The target is the ferrous iron transporter FeoA-like domain-containing protein from Streptococcus.

Target sequence: MKLQNLQVGQSYLVKDCLTQDDIRKHLAHLGLKVGEEIRIISKTKTNAIFQVKASRLALDREIIESLVLTEKSATEIINLSEAPIGSSAKVMDIYATGALRRRLMDMGLTKNTQLFLKKVAPLGDPIEITLRGYELTLRKSEAQMIGVQITSEVRK

Starting minibinder sequence: NLHHLRRADRRKLQRSVDFIVQFEIKMGEITDKARLEIIMVAPMIFELYIYPEGSDDPIRMMIAMMPW

In silico complex, binder last:
């Protein structure tokens, strides 16, 4: 999989791992193996951070490009930064850790919370949502850390 | 236990560490004052511990990379 084609917040199924055997065995020990679901959390031009079960794993471009991945679109969990304006969504996961996770959860972004994507600025940042009866503004980078399931696409 | 790495591999590791640290700064989890600890747990597999300033509760990240 080309690193430039990975989408932050997207889940992938590992179809194959074409690395050297010793590297493949180490990745499998860390939970990254054929048949496993992985979710991309963040990336640069040369690296990416993945969620694999309960663990965070940073991989370089060479390892990533040796993985055969397919997009996993079952249940349609997407990151909030990609939710359509005017859609309603349910929070399924918070990918952030530490203080950012705590802050997002304190703002009400907890599992099963219903939200409405009210507005997105022209450059995709900031993102305005309504939840729990109030409005919240998020940076795109923060919204990328929130996994949602669309519950009602654009109401007309 | 990082002194056994080839120079090119140490540079590659440093780039991965810098990426993770800058990501965590951007997310507001740490400042540039955070303390780092890195342990090699297998060939080219590392645990990175990031301690926010004044905290004993680290952010933990596993790093896997190809040798140079």
């Amino acid at each position: 999989m080309k690193l430039q084609n990975l989408q932050v917040g997207q889940s992938y199924l590992v179809k194959d791992c074409l690395t050297q055997d010793d590297i493949r065995k180490h990745l499998a020990h860390l939970g990254l193996k054929v048949g496993e679901e992985i979710r991309i959390i963040s990336k640069t031009k040369t690296n990416a951070i993945f969620q694999v079960k309960a663990s965070r794993l940073a991989l370089d471009r060479e390892i990533i490009e040796s993985l055969v991945l397919t997009e996993k679109s079952a249940t349609e969990i997407i990151n909030l930064s990609e939710a359509p304006i005017g859609s309603s969504a349910k929070v399924m996961d918070i990918y952030a850790t530490g203080a950012l996770r705590r802050r997002l959860m304190d703002m009400g972004l907890t599992k099963n919370t219903q939200l409405f994507l009210k507005k997105v600025a022209p450059l995709g940042d900031p993102i305005e949502i309504t939840l729990r009866g109030y409005e919240l503004t998020l940076r795109k980078s923060e919204a990328q850390m929130i996994g949602v399931q669309i519950t009602s696409e654009v109401r007309k | 236990n990082l002194h056994h790495l080839r120079r090119a591999d140490r540079r590659k590791l440093q780039r991965s560490v810098d990426f993770i640290v800058q990501f965590e700064i951007k997310m507001g989890e740490i400042t540039d004052k955070a303390r780092l600890e890195i342990i090699m747990v297998a060939p080219m597999i590392f645990e990175l511990y990031i301690y926010p300033e004044g905290s004993d509760d680290p952010i933990r990240m596993m790093i896997a990379m190809m040798p140079w």

All structures and binding outcomes described here come from computation, not from measurement.

The first candidate changes binder Met65 to Phe and is predicted to bind more weakly than the starting design, which remains the reference. The methionine, in a loop near the binder's C-terminus, rests against target Asp60. The phenylalanine cannot be placed reliably, so its contacts offer no explanation.

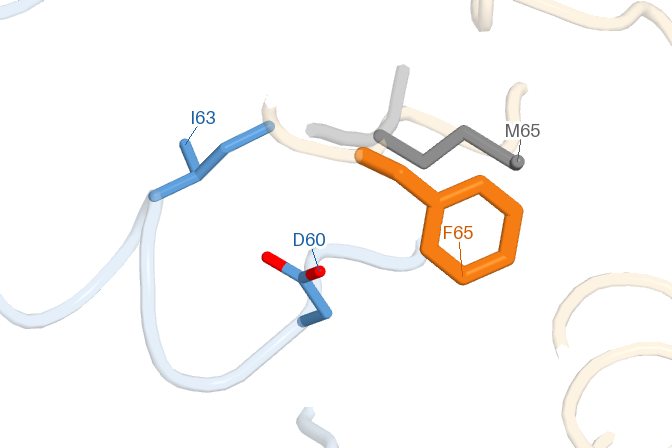
Met65 to Phe beside target Asp60 and Ile63, with the old side chain gray, the new one orange and target residues blue. Only one of the repeated predictions is pictured each time, with dashes for its possible hydrogen bonds; the text goes by what most predictions agree on, which may be fewer bonds.

With Met61 to Tyr, in the binder's third strand, the modelled interaction gets much stronger. Both side chains lie against target Ile49 and Arg56, but tyrosine also forms a hydrogen bond with Arg56. A broad ring with a polar tip plausibly suits this partly hydrophobic, partly charged patch. The candidate becomes the reference.

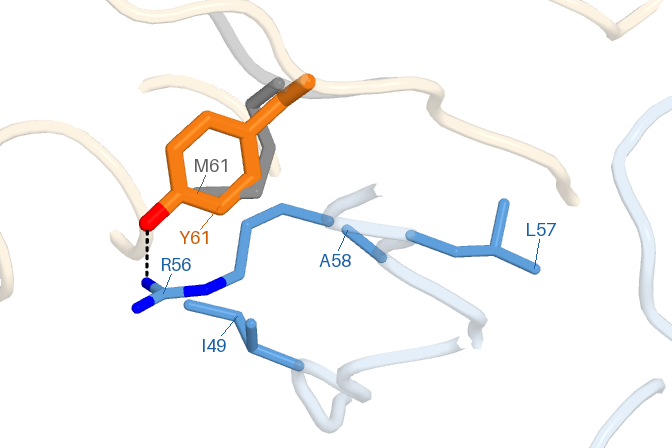
Met61 to Tyr with target Ile49, Arg56, Leu57 and Ala58.

Met62 to Asn, at the next position along that strand, is favored by the calculation. Either residue touches target Leu30 and pairs its backbone with those of target Arg56 and Ala58, so the contacts do not account for the gain. Asn62 joins Tyr61 in the reference.

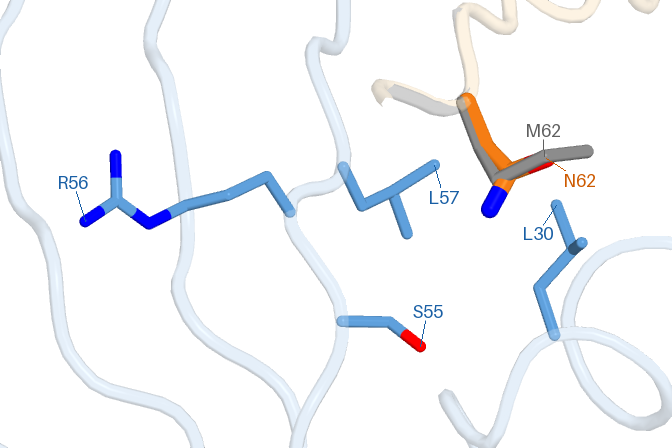
Met62 to Asn with target Leu30, Ser55, Arg56 and Leu57.

Changing Phe19 to Trp in the binder's first helix is predicted to be severely damaging. Both rings sit against target Ser42, Lys43, Thr44, Asn47, Ala48 and Ile49, but with tryptophan the neighboring binder Ile20 loses contact with target Ile49. The larger ring may disturb how the helix rests on a site that phenylalanine already fills. Phe19 stays.

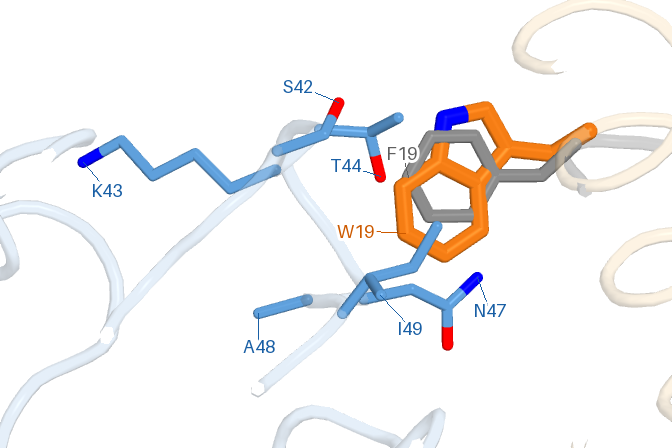
Phe19 to Trp with target Ser42 through Thr44 and Asn47 through Ile49.

The next candidate takes binder Tyr61 to Leu and is predicted to bind far more weakly. Leucine still touches target Arg56 but gives up the hydrogen bond to it and no longer reaches target Ile49. Hydrophobic character alone seems insufficient here, and the reference keeps its tyrosine.

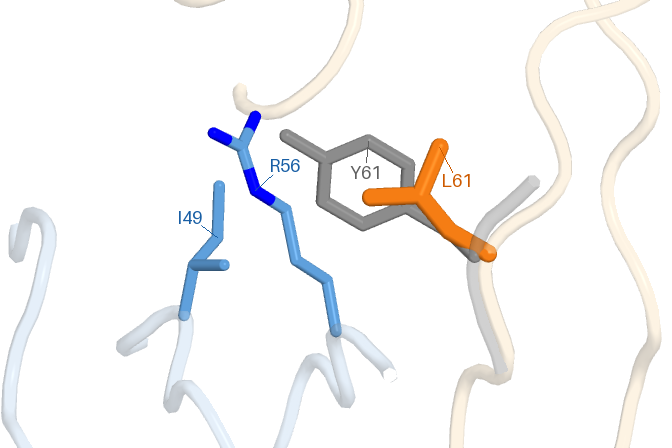
Tyr61 to Leu beside target Ile49 and Arg56.

Ile63 to Val, in the binder's third strand, leaves the modelled interaction about the same. Isoleucine only grazes target Leu57 and Ala58, while valine settles against Ala58. Elsewhere, binder Phe23 and Met27 both gain contact with target Met145, and Met27 also meets target Leu100. These additions bring no computed advantage, and the edit is not kept.

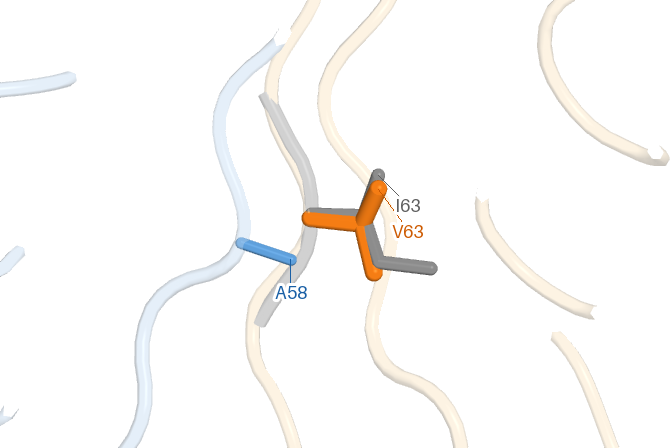
Ile63 to Val beside target Ala58.

Ser16 to Asp in the first helix and Asn62 to Asp in the third strand are, as a pair, strongly disfavored by the calculation. Ser16 lies at the edge of contact with target Asn47 and Ala58, and Asp16 forms a hydrogen bond with Asn47. Asp62 keeps the asparagine's contacts. Drawing a carboxylate out of water may cost more than a hydrogen bond repays, but this candidate alone cannot show which edit is responsible. Neither is retained.

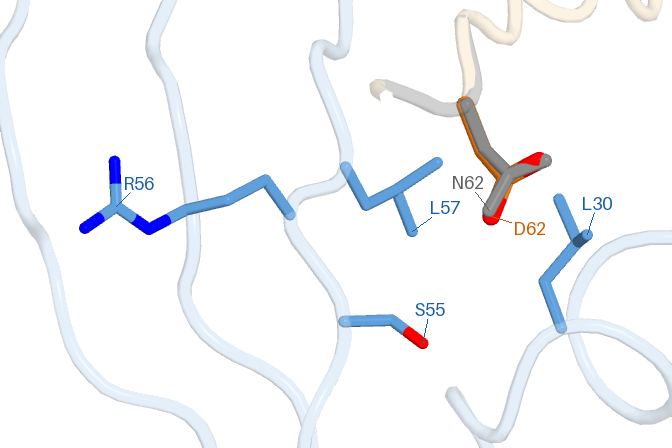
Asn62 to Asp with target Leu30, Ser55, Arg56 and Leu57.

When the edit is Asn62 to Glu, the modelled interaction gets weaker. Glutamate preserves the backbone pairing and the contact with target Leu30, and it also reaches target Leu57. Its length may carry a negative charge too close to these hydrophobic side chains. The reference keeps Asn62.

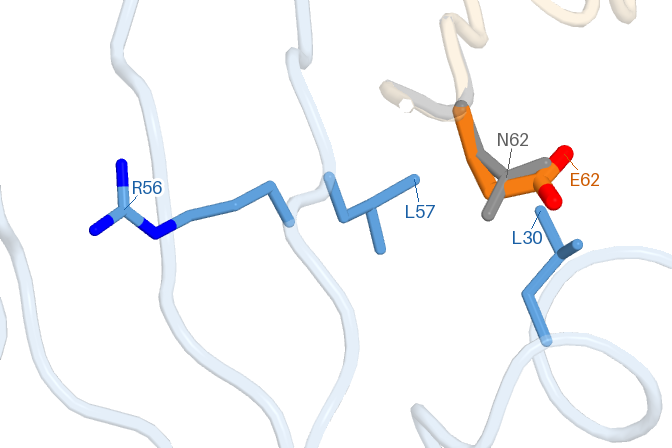
Asn62 to Glu with target Leu30, Arg56 and Leu57.

A candidate combining Ser16 to Ile with Trp68 to Gln is predicted to bind more tightly. Isoleucine fits against target Asn47, which serine only brushes. At the binder's C-terminus, tryptophan has no lasting target contact and glutamine just skims target Glu62. Fuller packing at position 16 is a plausible reason for the gain, although the edits are not separated. Both enter the reference.

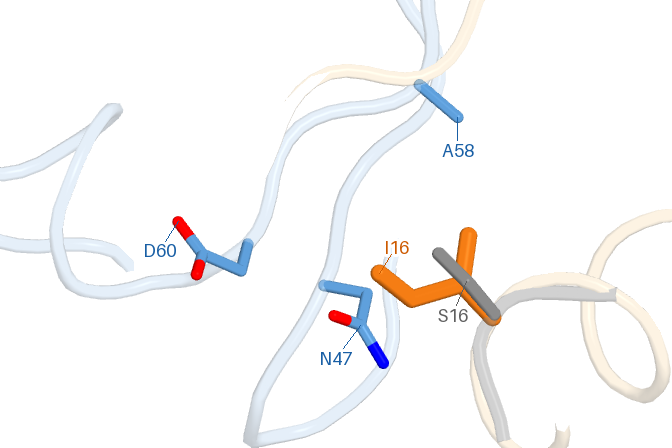
Ser16 to Ile with target Asn47, Ala58 and Asp60.

Asn62 to Asp, now made alone, is predicted to be tolerated, with no clear gain or loss. The contact with target Leu30 and the backbone bonds to target Arg56 and Ala58 persist. This points to Asp16 as the likelier liability in the earlier aspartate pair, though the reference has changed in between. It also suggests that charge alone does not explain the glutamate result. Asn62 is retained.

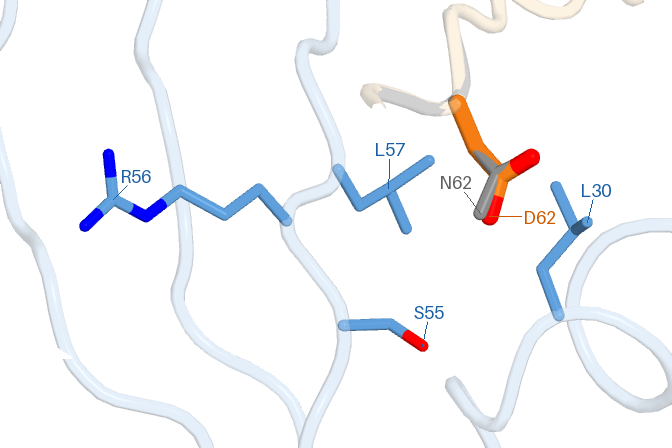
Asn62 to Asp beside target Leu30 and Ser55 through Leu57.

Glu29 to Trp, in the loop after the binder's first helix, is predicted to be damaging. Glutamate hydrogen-bonds to the backbone of target Ala99 and Leu100, whereas tryptophan lies on a different patch, formed by target Ser81, Gly124, Asp125, Ile127 and Lys140. Binder Glu24 gains a salt bridge with target Lys140, and binder Asp57 a hydrogen bond with target Ser141. The new contacts apparently fail to replace the glutamate's polar anchor, and Glu29 stays.

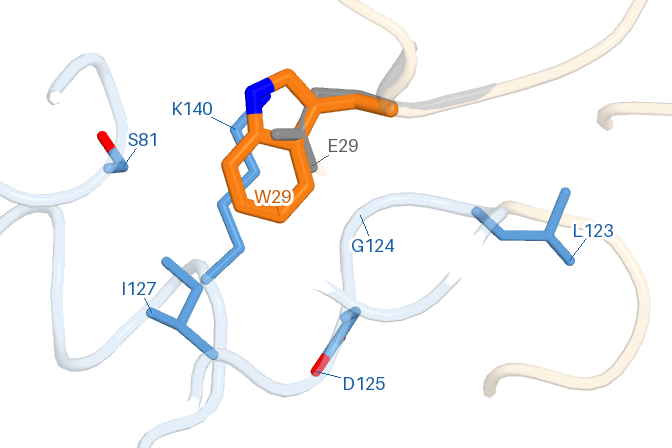
Glu29 to Trp with target Ser81, Leu123, Gly124, Asp125, Ile127 and Lys140.

Taking Phe23 to Tyr in the first helix makes little difference to predicted binding. Both rings contact target Ile41, Ser42 and Ile49, and the added hydroxyl finds no hydrogen-bond partner on the target. The reference is unchanged.

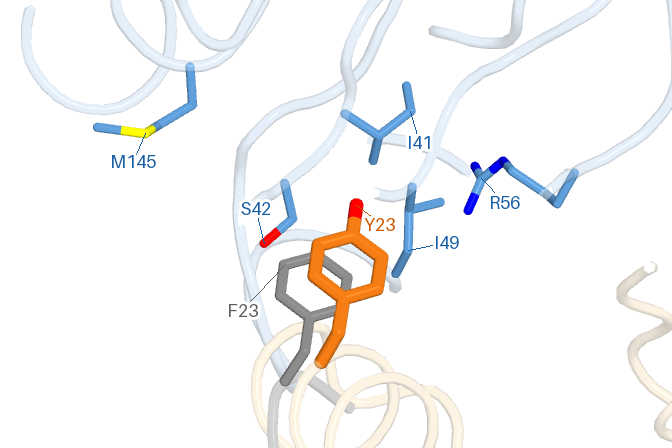
Phe23 to Tyr with target Ile41, Ser42, Ile49, Arg56 and Met145.

Asp57 to Gln, in a binder loop, is neither favored nor disfavored by the calculation. Neither residue holds a contact with the target, which probably explains why removing the charge matters so little. The edit is not carried forward.

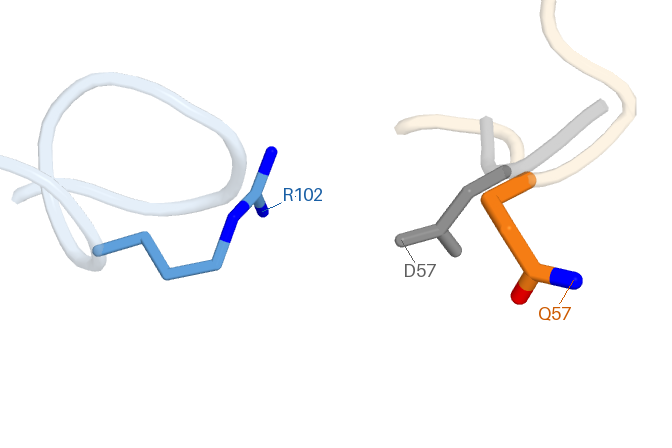
Asp57 to Gln, shown with target Arg102.

With Phe23 to His, the modelled interaction holds about level. Histidine keeps the contacts with target Ser42 and Ile49 but loses the one with target Ile41, which therefore appears dispensable. A smaller, more polar ring seems adequate here, though Phe23 remains in the reference.

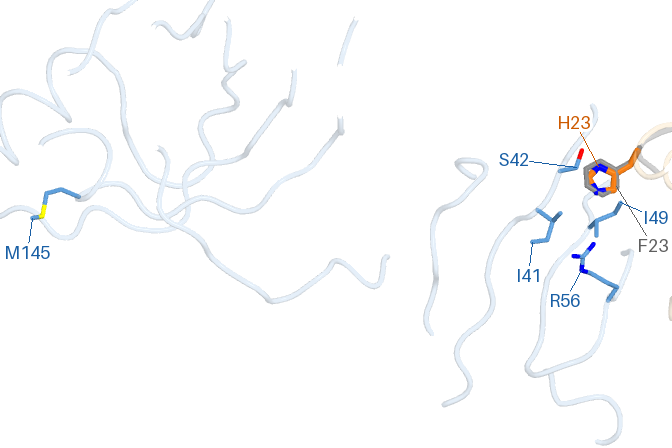
Phe23 to His with target Ile41, Ser42, Ile49, Arg56 and Met145.

The candidate pairing Asp57 to Trp with Tyr61 to Gln is predicted to bind more weakly. Binder position 57 still has no stable partner. Gln61 touches target Arg56 and hydrogen-bonds to its backbone but lacks tyrosine's contact with target Ile49, while binder Asn62 picks up target Leu57. Losing Ile49 is a likely cause, as with Leu61, although an effect of Trp57 cannot be excluded. Both edits are dropped.

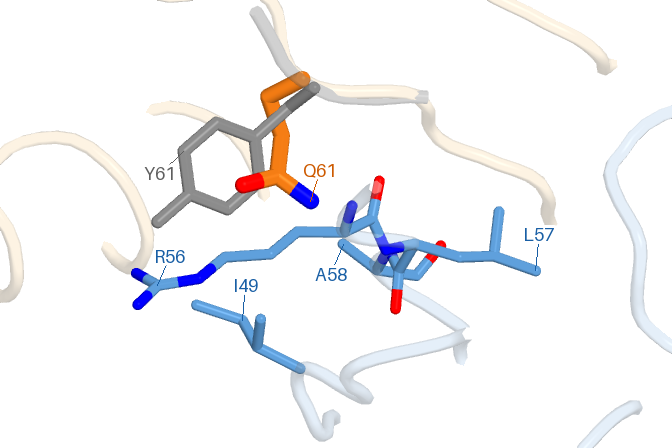
Tyr61 to Gln with target Ile49, Arg56, Leu57 and Ala58.

Ile63 to Met is predicted to be roughly neutral. Like isoleucine, methionine makes only glancing contact with target Leu57 and Ala58, although neighboring binder Asn62 now touches Leu57. Together with the valine result, this suggests that the target asks little of this strand side chain. Ile63 stays.

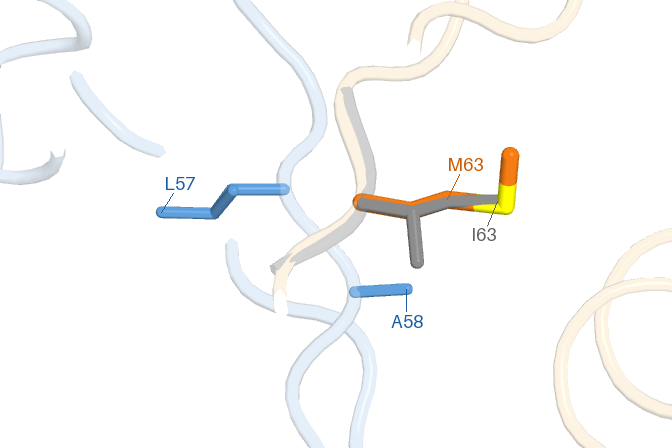
Ile63 to Met beside target Leu57 and Ala58.

Changing Met65 to Leu gives a candidate predicted to bind about as tightly as the reference. Leucine keeps the loop's contact with target Asp60. Binder Ile16 gains contact with target Ala58 and Leu59, and binder Pro67 replaces Met66 against target Ile23, while binder Ala64 loses its backbone hydrogen bond with Asp60. These gains and losses may cancel, and the edit is not adopted.

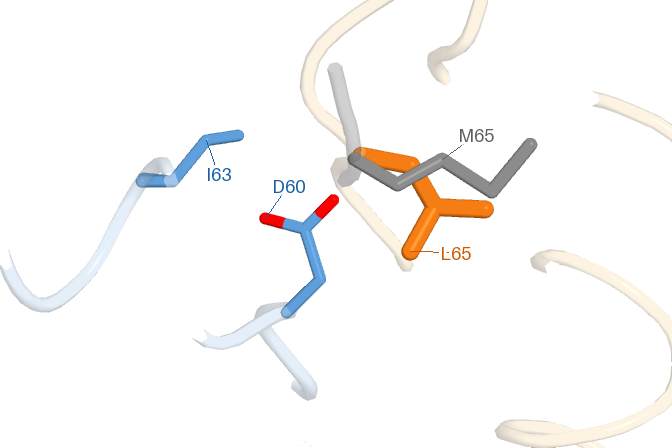
Met65 to Leu beside target Asp60 and Ile63.

With Ile16 to Asn and Tyr61 to Gln together, the modelled interaction gets much weaker. Asn16 trades packing against target Asn47 for a hydrogen bond to it. Gln61 again touches target Arg56 and bonds to its backbone, and target Ile49 loses contact with both position 61 and binder Ile20. Hydrogen bonds seem a poor substitute for packing in this region, though the loss cannot be divided between the edits. Neither is kept.

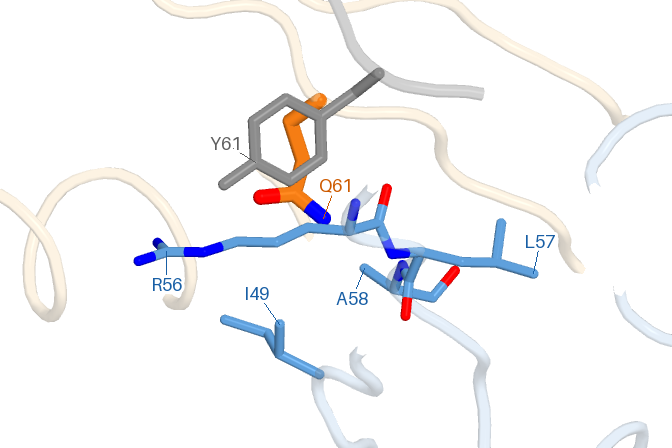
Tyr61 to Gln beside target Ile49 and Arg56 through Ala58.

The best design of the series carries Ser16 to Ile, Met61 to Tyr, Met62 to Asn and Trp68 to Gln. It is predicted to bind far more tightly than the starting design, and its interface is modelled with confidence.

Final sequence: NLHHLRRADRRKLQRIVDFIVQFEIKMGEITDKARLEIIMVAPMIFELYIYPEGSDDPIRYNIAMMPQ

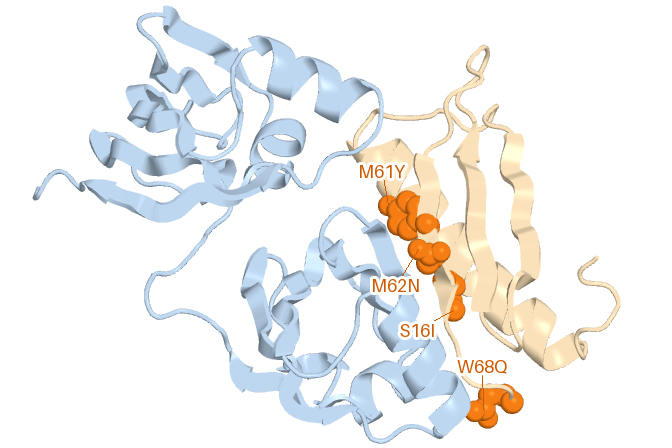
The whole final complex, with the target pale blue, the binder pale orange and the side chains that differ from the start as orange spheres.

For this target, the predictions favor a binder that pairs a strand with the target's backbone and covers the surface around target Ile49 with a helix. Binder positions 62 and 64 supply the pairing, to target Arg56, Ala58 and Asp60, while binder Phe19, Ile20 and Phe23 gather on Ile49. Position 61 does best with tyrosine, which spans target Ile49 and Arg56 and adds a hydrogen bond. Position 16 appears to prefer hydrophobic isoleucine, though that evidence comes only from paired edits. Position 62 suits a short polar residue, Asn or Asp, and position 23 accepts Phe, Tyr or His.

Around this core, binder Glu29 holds the target backbone at Ala99 and Leu100. The model also has salt bridges from binder Lys12 to target Asp60 and Glu62 and from binder Glu24 to target Arg56, and it places binder Met66 against target Ile23, Glu62 and Ile63, although no edit tests these residues. The calculation allows some freedom at binder positions 57 (Asp or Gln), 63 (Ile, Val or Met) and 65 (Met or Leu). It disfavors tryptophan at 19 or 29, phenylalanine at 65, glutamate at 62, probably Asp or Asn at 16, and side chains at 61 that give up contact with target Ile49.